Varying an antibody Fv against CusF

The target is the cation efflux system protein CusF from an unclassified Variovorax.

Target sequence: MAEGKVESVEPDSITISHGPVPSLKWPSMTMGFSKPDANAFAEVKPGDTVRFEFKEGGPMGYELLTVQRVQPGAKQ

Starting Fv, with each chain numbered sequentially (H: marks heavy-chain residues, L: light-chain residues, and no prefix the target's): VH: EVQLVESGPGLVQPSQSLSITCTVSGFDMGSGNLHWVRQSPGKGLEWLGVIGLDGTRYYNAAFISRLSITKDNSKSQVFFKMNSLQPNDTAVYYCDRFDNTHMSTDYWGQGTLVTVSA VL: DVLMTQSPLSLPVSLGDQASISCRSSQTRPGRNPRIYLEWYLQKPGQSPKLLIYKRYYFFYGVPDRFSGSGSGTDFTLKISRVEAEDLGVYYCFQSTRDSVTFGGGTKLEIK

In silico complex, binder last:
């Protein structure tokens, strides 16, 4: 489970600027995460703060499992 | 700017091991994935494996028994080792980067030719 | 494993022609592998492959707007609206599965 700010939402991915993930020894970074399908997580918008879970997507990248809005992001 | 440079032995004898070093500059290896790919006239481009942000590795099933990928973030180096080389392993070996922010394979090294003598 | 089949193997053109290159995946259920890992590369003689298109339609920096990518499911197409001399070379498609990465066999774009 990680937390971060949504930077962009695309049909196939969501880019999140997240805080550290200590269990994986990850620092704060901005990463793209794939969606399971184009309609997944439709409520999520740029600027939102989210809690999310993810898994390795295989040889390339990471895939979102869950996303929950914590606070609606600023709209500007 | 992102750069990747492969350094390898050139010539390898049959049944010997191959070791190649990829030296990286222009990005933090603790935040990016490094892939190994080879190219030969008979087989074209073949993906060999990857080492990820946290050191997680995936290998092509056809090579998993003889392939090892490791890295040293402090030296900005990724290490490729393949055992039991045969003449059909002759190829140009590349390292390349998958950028986890933009989700693209954006930079390739120039490659290093490895010839396994017949 | 997934096979990526490109066609044609050779595509002779005149400068200014439209070119269309196809790539087909043997993967019958692509929904488990993210489409965003479909990429197109151009390799010129003596050079390493260079990224043209990633995530099926997104252009890498500096790629001219005469290039376009399309496709869905298992069938993908790269189009060049007006071929220029700098576009000549071998084009590769590539797709990631959860277990591996697979390249197409290449399509050589060359002058008639």
């Amino acid at each position: 489970m990680a937390e971060g700010k949504v930077e962009s939402v695309e049909p196939d991915s969501i880019t999140i600027s997240h805080g550290p993930v200590p269990s994986l020894k990850w620092p704060s970074m901005t990463m793209g995460f794939s969606k399971p399908d184009a309609n997944a997580f439709a409520e999520v918008k740029p600027g939102d703060t989210v809690r999310f879970e993810f898994k390795e997507g295989g040889p390339m990248g990471y895939e979102l499992l869950t996303v929950q809005r914590v606070q609606p992001g600023a709209k500007q | 700017e992102v750069q990747l440079v492969e350094s390898g032995p050139g010539l390898v004898q049959p049944s010997q091991s191959l070791s190649i070093t990829c030296t990286v500059s222009g990005f933090d290896m603790g935040s990016g994935n490094l892939h190994w790919v080879r190219q030969s006239p008979g087989k074209g481009l073949e993906w060999l494996g990857v080492i990820g942000l946290d050191g997680t590795r995936y290998y092509n099933a056809a090579f998993i028994s003889r392939l090892s990928i490791t890295k040293d973030n402090s030296k900005s180096q990724v290490f490729f080792k393949m055992n039991s080389l045969q003449p059909n392993d002759t190829a140009v070996y590349y390292c390349d980067r998958f950028d986890n922010t933009h989700m693209s394979t954006d930079y390739w090294g120039q490659g290093t030719l490895v010839t396994v003598s017949a | 494993d997934v096979l990526m089949t490109q066609s044609p193997l050779s595509l002779p053109v005149s400068l200014g022609d439209q070119a269309s290159i196809s790539c087909r995946s043997s993967q019958t259920r692509p929904g488990r592998n993210p489409r965003i890992y479909l990429e197109w590369y151009l390799q010129k003689p003596g050079q390493s492959p260079k990224l043209l298109i990633y995530k099926r339609y997104y252009f890498f920096y500096g790629v001219p707007d005469r290039f376009s990518g399309s496709g869905s499911g298992t069938d993908f197409t790269l189009k060049i609206s007006r071929v220029e001399a700098e576009d000549l070379g071998v084009y590769y498609c590539f797709q990631s599965t959860r277990d591996s990465v697979t390249f197409g066999g290449g399509t050589k774009l060359e002058i008639k």

All structures here are computed rather than measured, so read every effect on binding as a prediction.

We begin with H:T56V + L:P34R. In CDR-H2, H:Thr56 hydrogen-bonds to Glu56, while L:Pro34 in CDR-L1 has no steady contact. With these swaps, the predicted interaction is undisturbed. Valine lacks the hydroxyl but still rests against Glu56, and the arginine only grazes Pro36. That hydrogen bond seems dispensable, and the starting design stays.

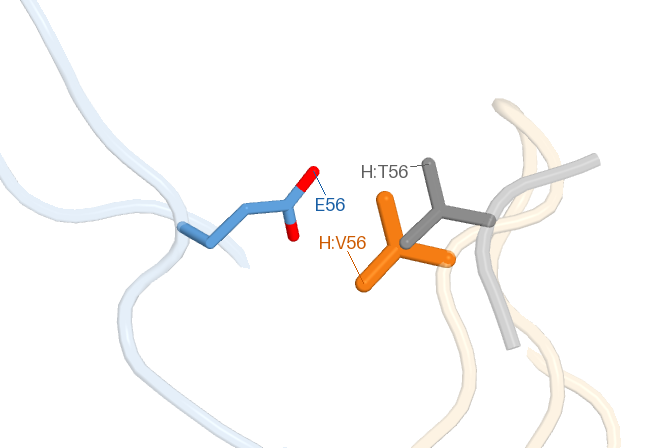
H:T56V beside Glu56, with the old side chain gray, the new one orange and target residues blue. Throughout, dashed lines are the polar contacts of just the one model drawn; the discussion ignores those that don't recur across predictions.

L:R98L + L:S100T alters CDR-L3, where L:Arg98 forms a salt bridge with Glu63 but sits near the like-charged Lys55, and L:Ser100 brushes Pro59. This variant is expected to bind on par with the starting design. Leucine lies against Gly57, threonine still brushes Pro59, and L:Arg56 pairs with Asp12. Losing an attraction and a repulsion together may even out.

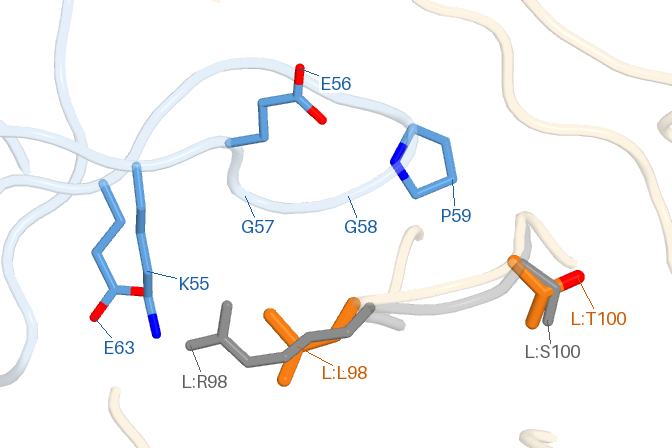
L:R98L + L:S100T with target residues Lys55 to Pro59 and Glu63.

H:T56V + H:N100M again removes the hydroxyl facing Glu56 and replaces a CDR-H3 asparagine that lies against Met31. Our model suggests that the pair does not affect recognition. Methionine reaches further, to Gly61 and Tyr62, and the backbone hydrogen bond to Gly32 survives. However, H:Leu53 loses Tyr62 and valine hardly meets Glu56, so gains and losses may cancel.

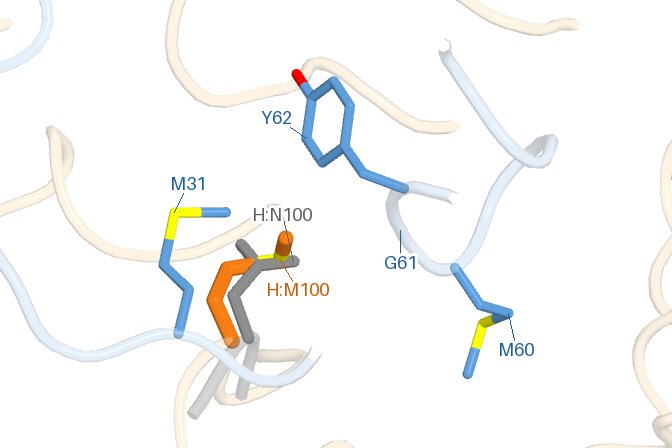
H:N100M among Met31, Met60, Gly61 and Tyr62.

In L:Y58R + L:T97S, the outgoing CDR-L2 tyrosine leans on Glu10, and the threonine skims Gly57 and Pro59. Versus the starting design, the variant is predicted to bind equally well. Arginine forms a salt bridge with Glu10, and serine skims only Pro59. Glu10 already pairs with L:Lys55, so another positive partner may add little.

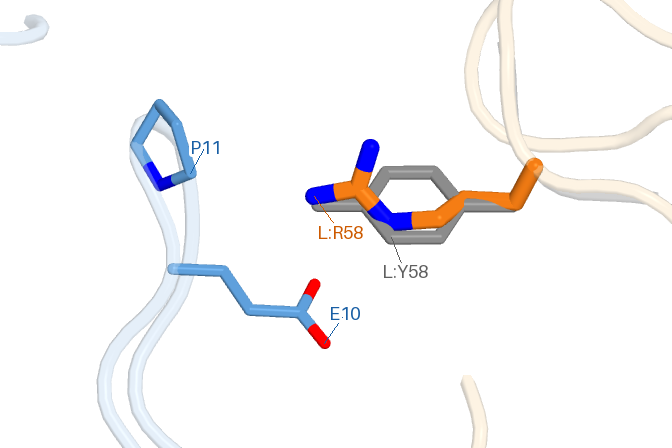
L:Y58R beside Glu10 and Pro11.

H:D54N + L:F94V replaces a CDR-H2 aspartate close to the like-charged Glu56 and a CDR-L3 phenylalanine that touches Met60. Due to these swaps, the modeled interaction is reinforced, and both are carried forward. Asparagine hydrogen-bonds to Trp26, while valine has no steady contact. Trading a repelled charge for a neutral amide is a plausible gain, though neither swap is tested alone.

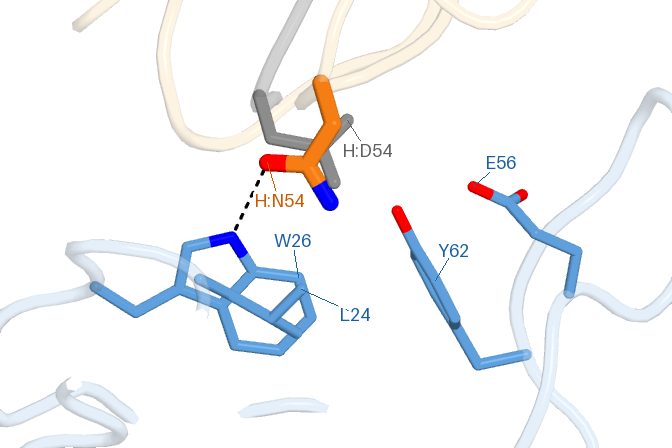
H:D54N among Leu24, Trp26, Glu56 and Tyr62.

Next comes H:S31M + H:F98Y + L:S96K. H:Ser31 has no steady contact, while H:Phe98 in CDR-H3 and L:Ser96 in CDR-L3 both touch Met60. The variant is predicted to bind more strongly than the best design so far, and all three swaps are kept. Tyrosine covers Met60 and Gly61 and hydrogen-bonds to the Met60 backbone. The methionine makes no steady contact and the lysine very little, but H:Leu53 gains a backbone hydrogen bond to Tyr62. The benefit may come from several small adjustments.

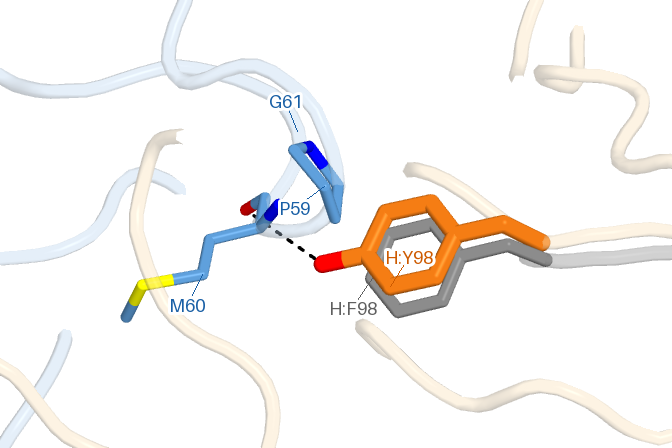
H:F98Y against Pro59, Met60 and Gly61.

H:N33L + H:Y58R + L:D99Q changes an asparagine grazing Gly58, Gly61 and Tyr62, a tyrosine resting on Glu56 and Gly58, and an aspartate grazing Pro59. Our model suggests that recognition is unaffected, so none is kept. All three new side chains touch the target only lightly. New contacts elsewhere, including a salt bridge from L:Arg32 to Asp12, may make up for the lost ring.

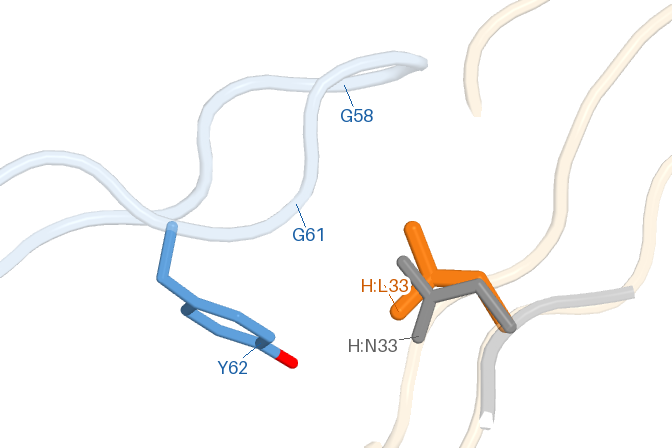
H:N33L near Gly58, Gly61 and Tyr62.

L:R35Y + L:R98D removes two arginines. L:Arg35 in CDR-L1 now pairs with Asp12 and touches Met60, and L:Arg98 pairs with Glu63. Versus the best design so far, predicted binding is about equal. Tyrosine just reaches Asp12 and Asp37, and aspartate skims the stretch from Gly57 to Met60. These salt bridges seem to be worth little, as is common where water competes for the charges.

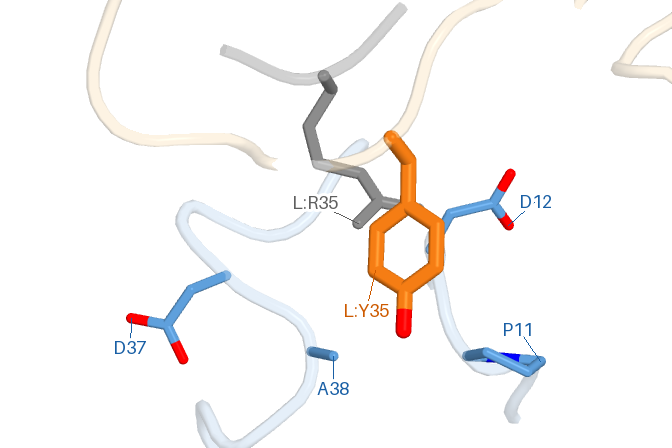
L:R35Y near Asp12 and Asp37, with the old binder laid onto the new pose.

In H:M103Y + L:D99G, the CDR-H3 methionine lies across Ser13, Gly32, Phe33 and Ser34, while the aspartate grazes Pro59. Due to these swaps, the predicted interaction is severely undermined. The model cannot place this variant reliably, so there are no new contacts to read. One guess is that a rigid ring cannot follow the target's strands as flexible methionine does.

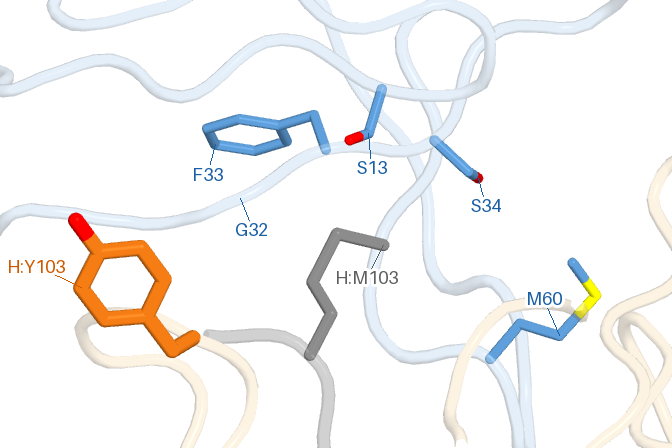
H:M103Y near Ser13, Gly32, Phe33 and Ser34, with the variant laid onto the earlier design's pose.

L:R35V + L:R98L returns to the arginines paired with Asp12 and Glu63. This variant is expected to match the best design so far in binding. Valine sits against Asp12, and leucine against Gly57 and Met60. Nonpolar contact appears to serve as well as charge here, without offering an advance.

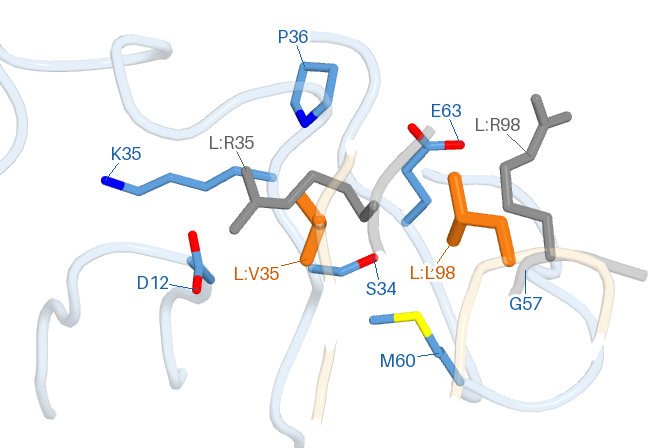
L:R98L + L:R35V with Asp12, Gly57, Met60 and Glu63.

H:Y98F + L:Y57I + L:D99G removes the hydroxyl bonded to the Met60 backbone, a tyrosine with no steady contact, and the aspartate beside Pro59. Our model suggests no real change in recognition. Phenylalanine still covers Met60 and Gly61, isoleucine stays clear of the target, and glycine grazes Pro59. The hydroxyl thus looks optional. Because L:D99G is tolerated here, H:M103Y becomes the likelier cause of the earlier predicted loss.

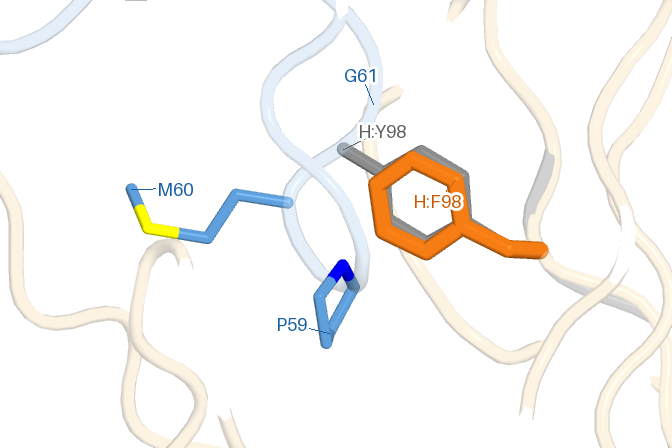
H:Y98F against Pro59, Met60 and Gly61.

L:Y57F + L:Y58H changes neighboring CDR-L2 tyrosines, of which only L:Tyr58 engages the target, leaning on Glu10 and hydrogen-bonding to it. Versus the best design so far, the variant is expected to bind equally well. Histidine keeps the hydrogen bond, and phenylalanine finds no partner. Glu10 seems content with various hydrogen-bond donors.

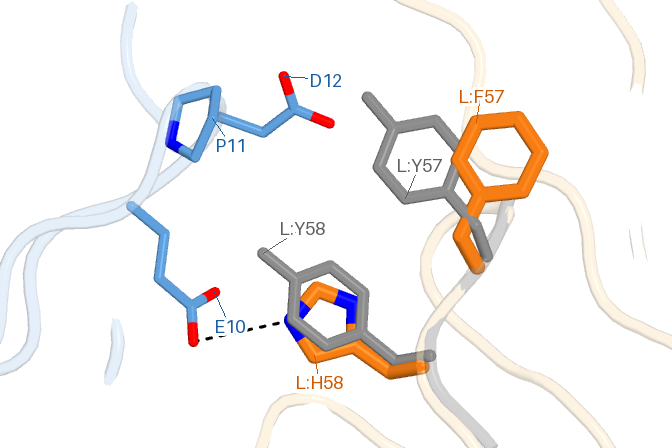
L:Y58H + L:Y57F near Glu10, Pro11 and Asp12.

H:G52E + L:V101A replaces a CDR-H2 glycine that just reaches Tyr62 and a CDR-L3 valine resting on Pro59. Due to these swaps, the modeled interaction is badly undermined. Glutamate touches Tyr62 and hydrogen-bonds to the Gly58 backbone, but brings its charge near Glu56. Alanine still meets Pro59. H:Leu53 loses Met31 and its bond to Tyr62, and H:Thr56 loses Glu56, so the long side chain may push CDR-H2 out of place.

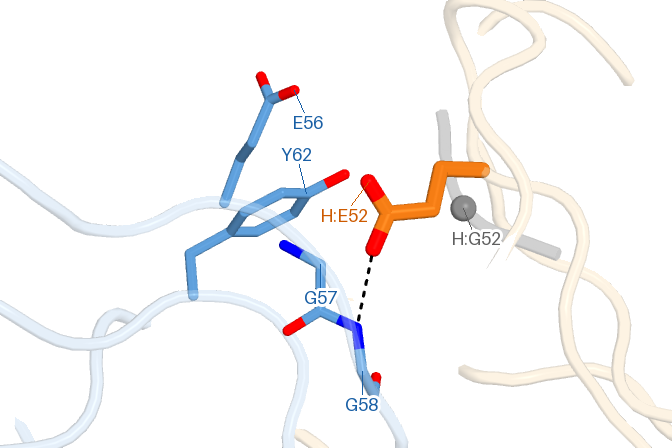
H:G52E among Glu56, Gly57, Gly58 and Tyr62.

H:H35W + L:R35K swaps a CDR-H1 histidine lying against Pro59 and the arginine paired with Asp12. The variant is predicted to bind more weakly than the best design so far. Tryptophan still touches Pro59, and the lysine pairs with Glu63 and contacts the target's Lys35, Pro36 and Met60. Meanwhile H:Tyr98 no longer packs against Met60. Since L:Arg35 has been easy to replace, crowding by tryptophan is the likelier explanation.

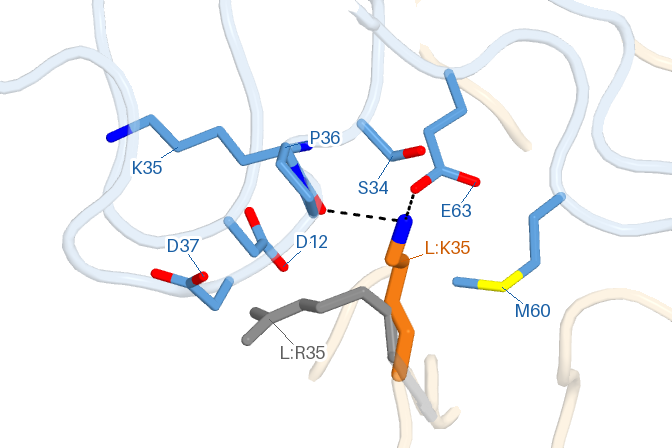
L:R35K with target residues Asp12, Lys35, Pro36, Met60 and Glu63.

H:Y58H + L:R35G shrinks the ring on Glu56 and Gly58 and removes the side chain that meets Asp12 and Met60. Our model suggests that this leaves recognition much as it was. Histidine keeps Gly58, glycine scarcely reaches Met60, and H:Asn54 picks up Leu24. Again, the salt bridge to Asp12 appears unnecessary.

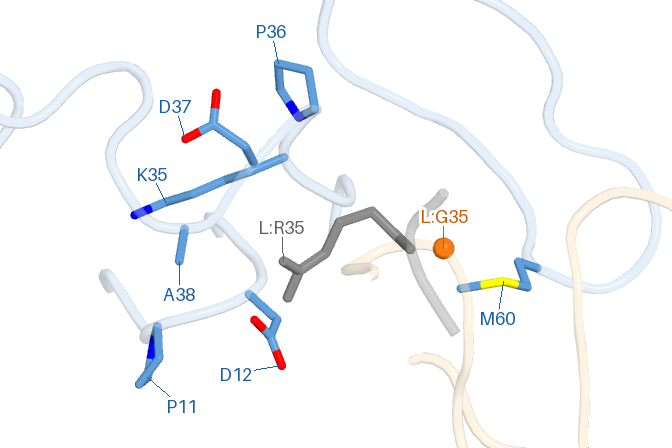
L:R35G with Asp12, Pro36, Asp37 and Met60 nearby.

H:G52D + L:D99E revisits the glycine beside Tyr62 and lengthens the aspartate beside Pro59. Versus the best design so far, this variant is predicted to bind better, and both swaps are carried forward. H:Asp52 fits against Glu56 and Tyr62 despite the nearby like charge, and H:Asn54 now touches Glu56 too. L:Glu99 still only grazes Pro59. Aspartate may fill a space that the longer glutamate overfills, though the accompanying swaps differ.

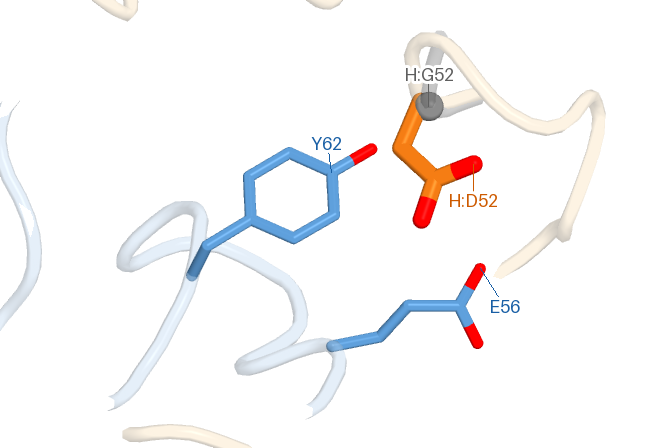
H:G52D between Glu56 and Tyr62.

In H:T101R + L:P34R, the CDR-H3 threonine lies against Thr30 and hydrogen-bonds to its backbone, while the proline has no steady contact. With these swaps, the predicted interaction is undisturbed, and neither is kept. H:Arg101 retains the contact with Thr30 and trades the hydrogen bond for a salt bridge to Glu7, apparently an even exchange. L:Arg34 finds no partner.

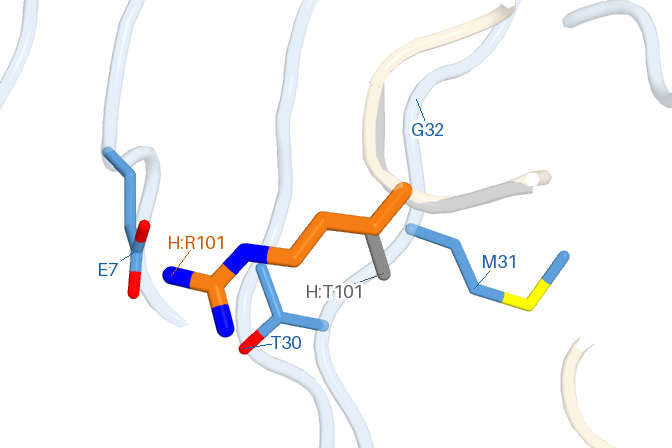
H:T101R with Glu7, Thr30, Met31 and Gly32.

H:D52I + H:Y98V + L:P34D replaces the aspartate against Glu56 and Tyr62, the ring covering Met60 and Gly61, and the proline without a partner. The variant is expected to bind far more weakly than the best design so far. Isoleucine still touches Glu56 and Tyr62, but neither valine nor the new aspartate holds any steady contact. The hydrogen bonds from H:Leu53 to Tyr62 and H:Asn54 to Trp26 disappear. Both the missing ring and a disturbed CDR-H2 could contribute.

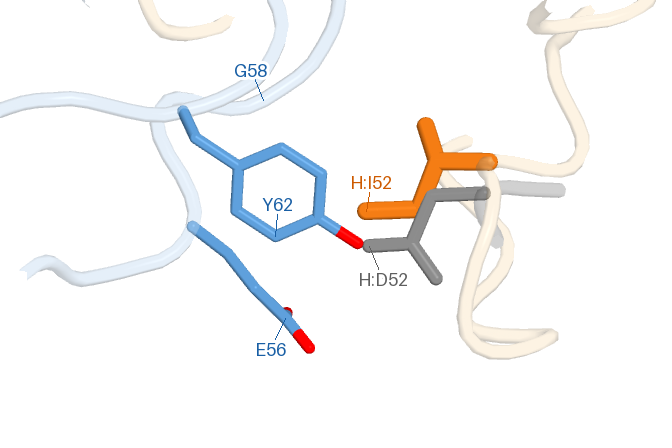
H:D52I near Glu56, Gly58 and Tyr62.

The best design overall carries H:S31M + H:G52D + H:D54N + H:F98Y + L:F94V + L:S96K + L:D99E. It is predicted to bind far better than the starting design, with moderate confidence in the modeled interface.

Final sequence: VH: EVQLVESGPGLVQPSQSLSITCTVSGFDMGMGNLHWVRQSPGKGLEWLGVIDLNGTRYYNAAFISRLSITKDNSKSQVFFKMNSLQPNDTAVYYCDRYDNTHMSTDYWGQGTLVTVSA VL: DVLMTQSPLSLPVSLGDQASISCRSSQTRPGRNPRIYLEWYLQKPGQSPKLLIYKRYYFFYGVPDRFSGSGSGTDFTLKISRVEAEDLGVYYCVQKTRESVTFGGGTKLEIK

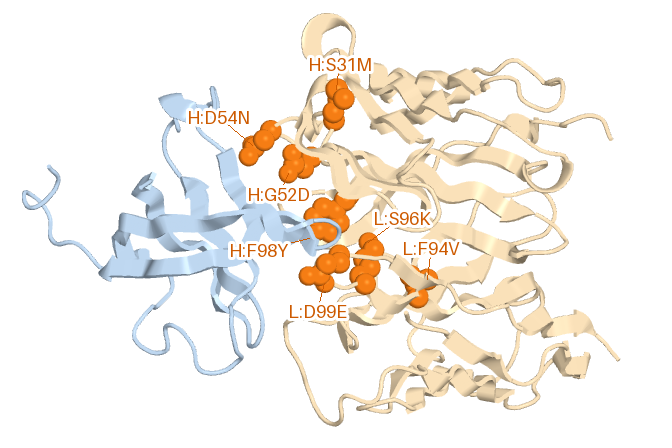
The whole final complex, with the target pale blue, the binder pale orange and side chains that differ from the start as orange spheres.

The predictions favor a binder that closely surrounds the target's Pro59, Met60, Gly61 and Tyr62. H:His35, H:Trp47 and L:Val101 meet Pro59, while L:Tyr37 and an aromatic ring at H:98, either tyrosine or phenylalanine, cover Met60. In CDR-H2 they favor short polar residues, H:Asp52 and H:Asn54, around the nonpolar H:Leu53, which touches Trp26, Met31 and Tyr62. In CDR-H3 they favor keeping the backbone bond from H:100 to Gly32 and a flexible methionine at H:103.

Salt bridges from L:35 and L:98 appear optional, and new ones to Glu7 or Glu10 bring no predicted gain. The swaps to avoid are probably added bulk at H:35 or H:103, glutamate or isoleucine at H:52, and loss of the ring at H:98, although each was tried only alongside other changes.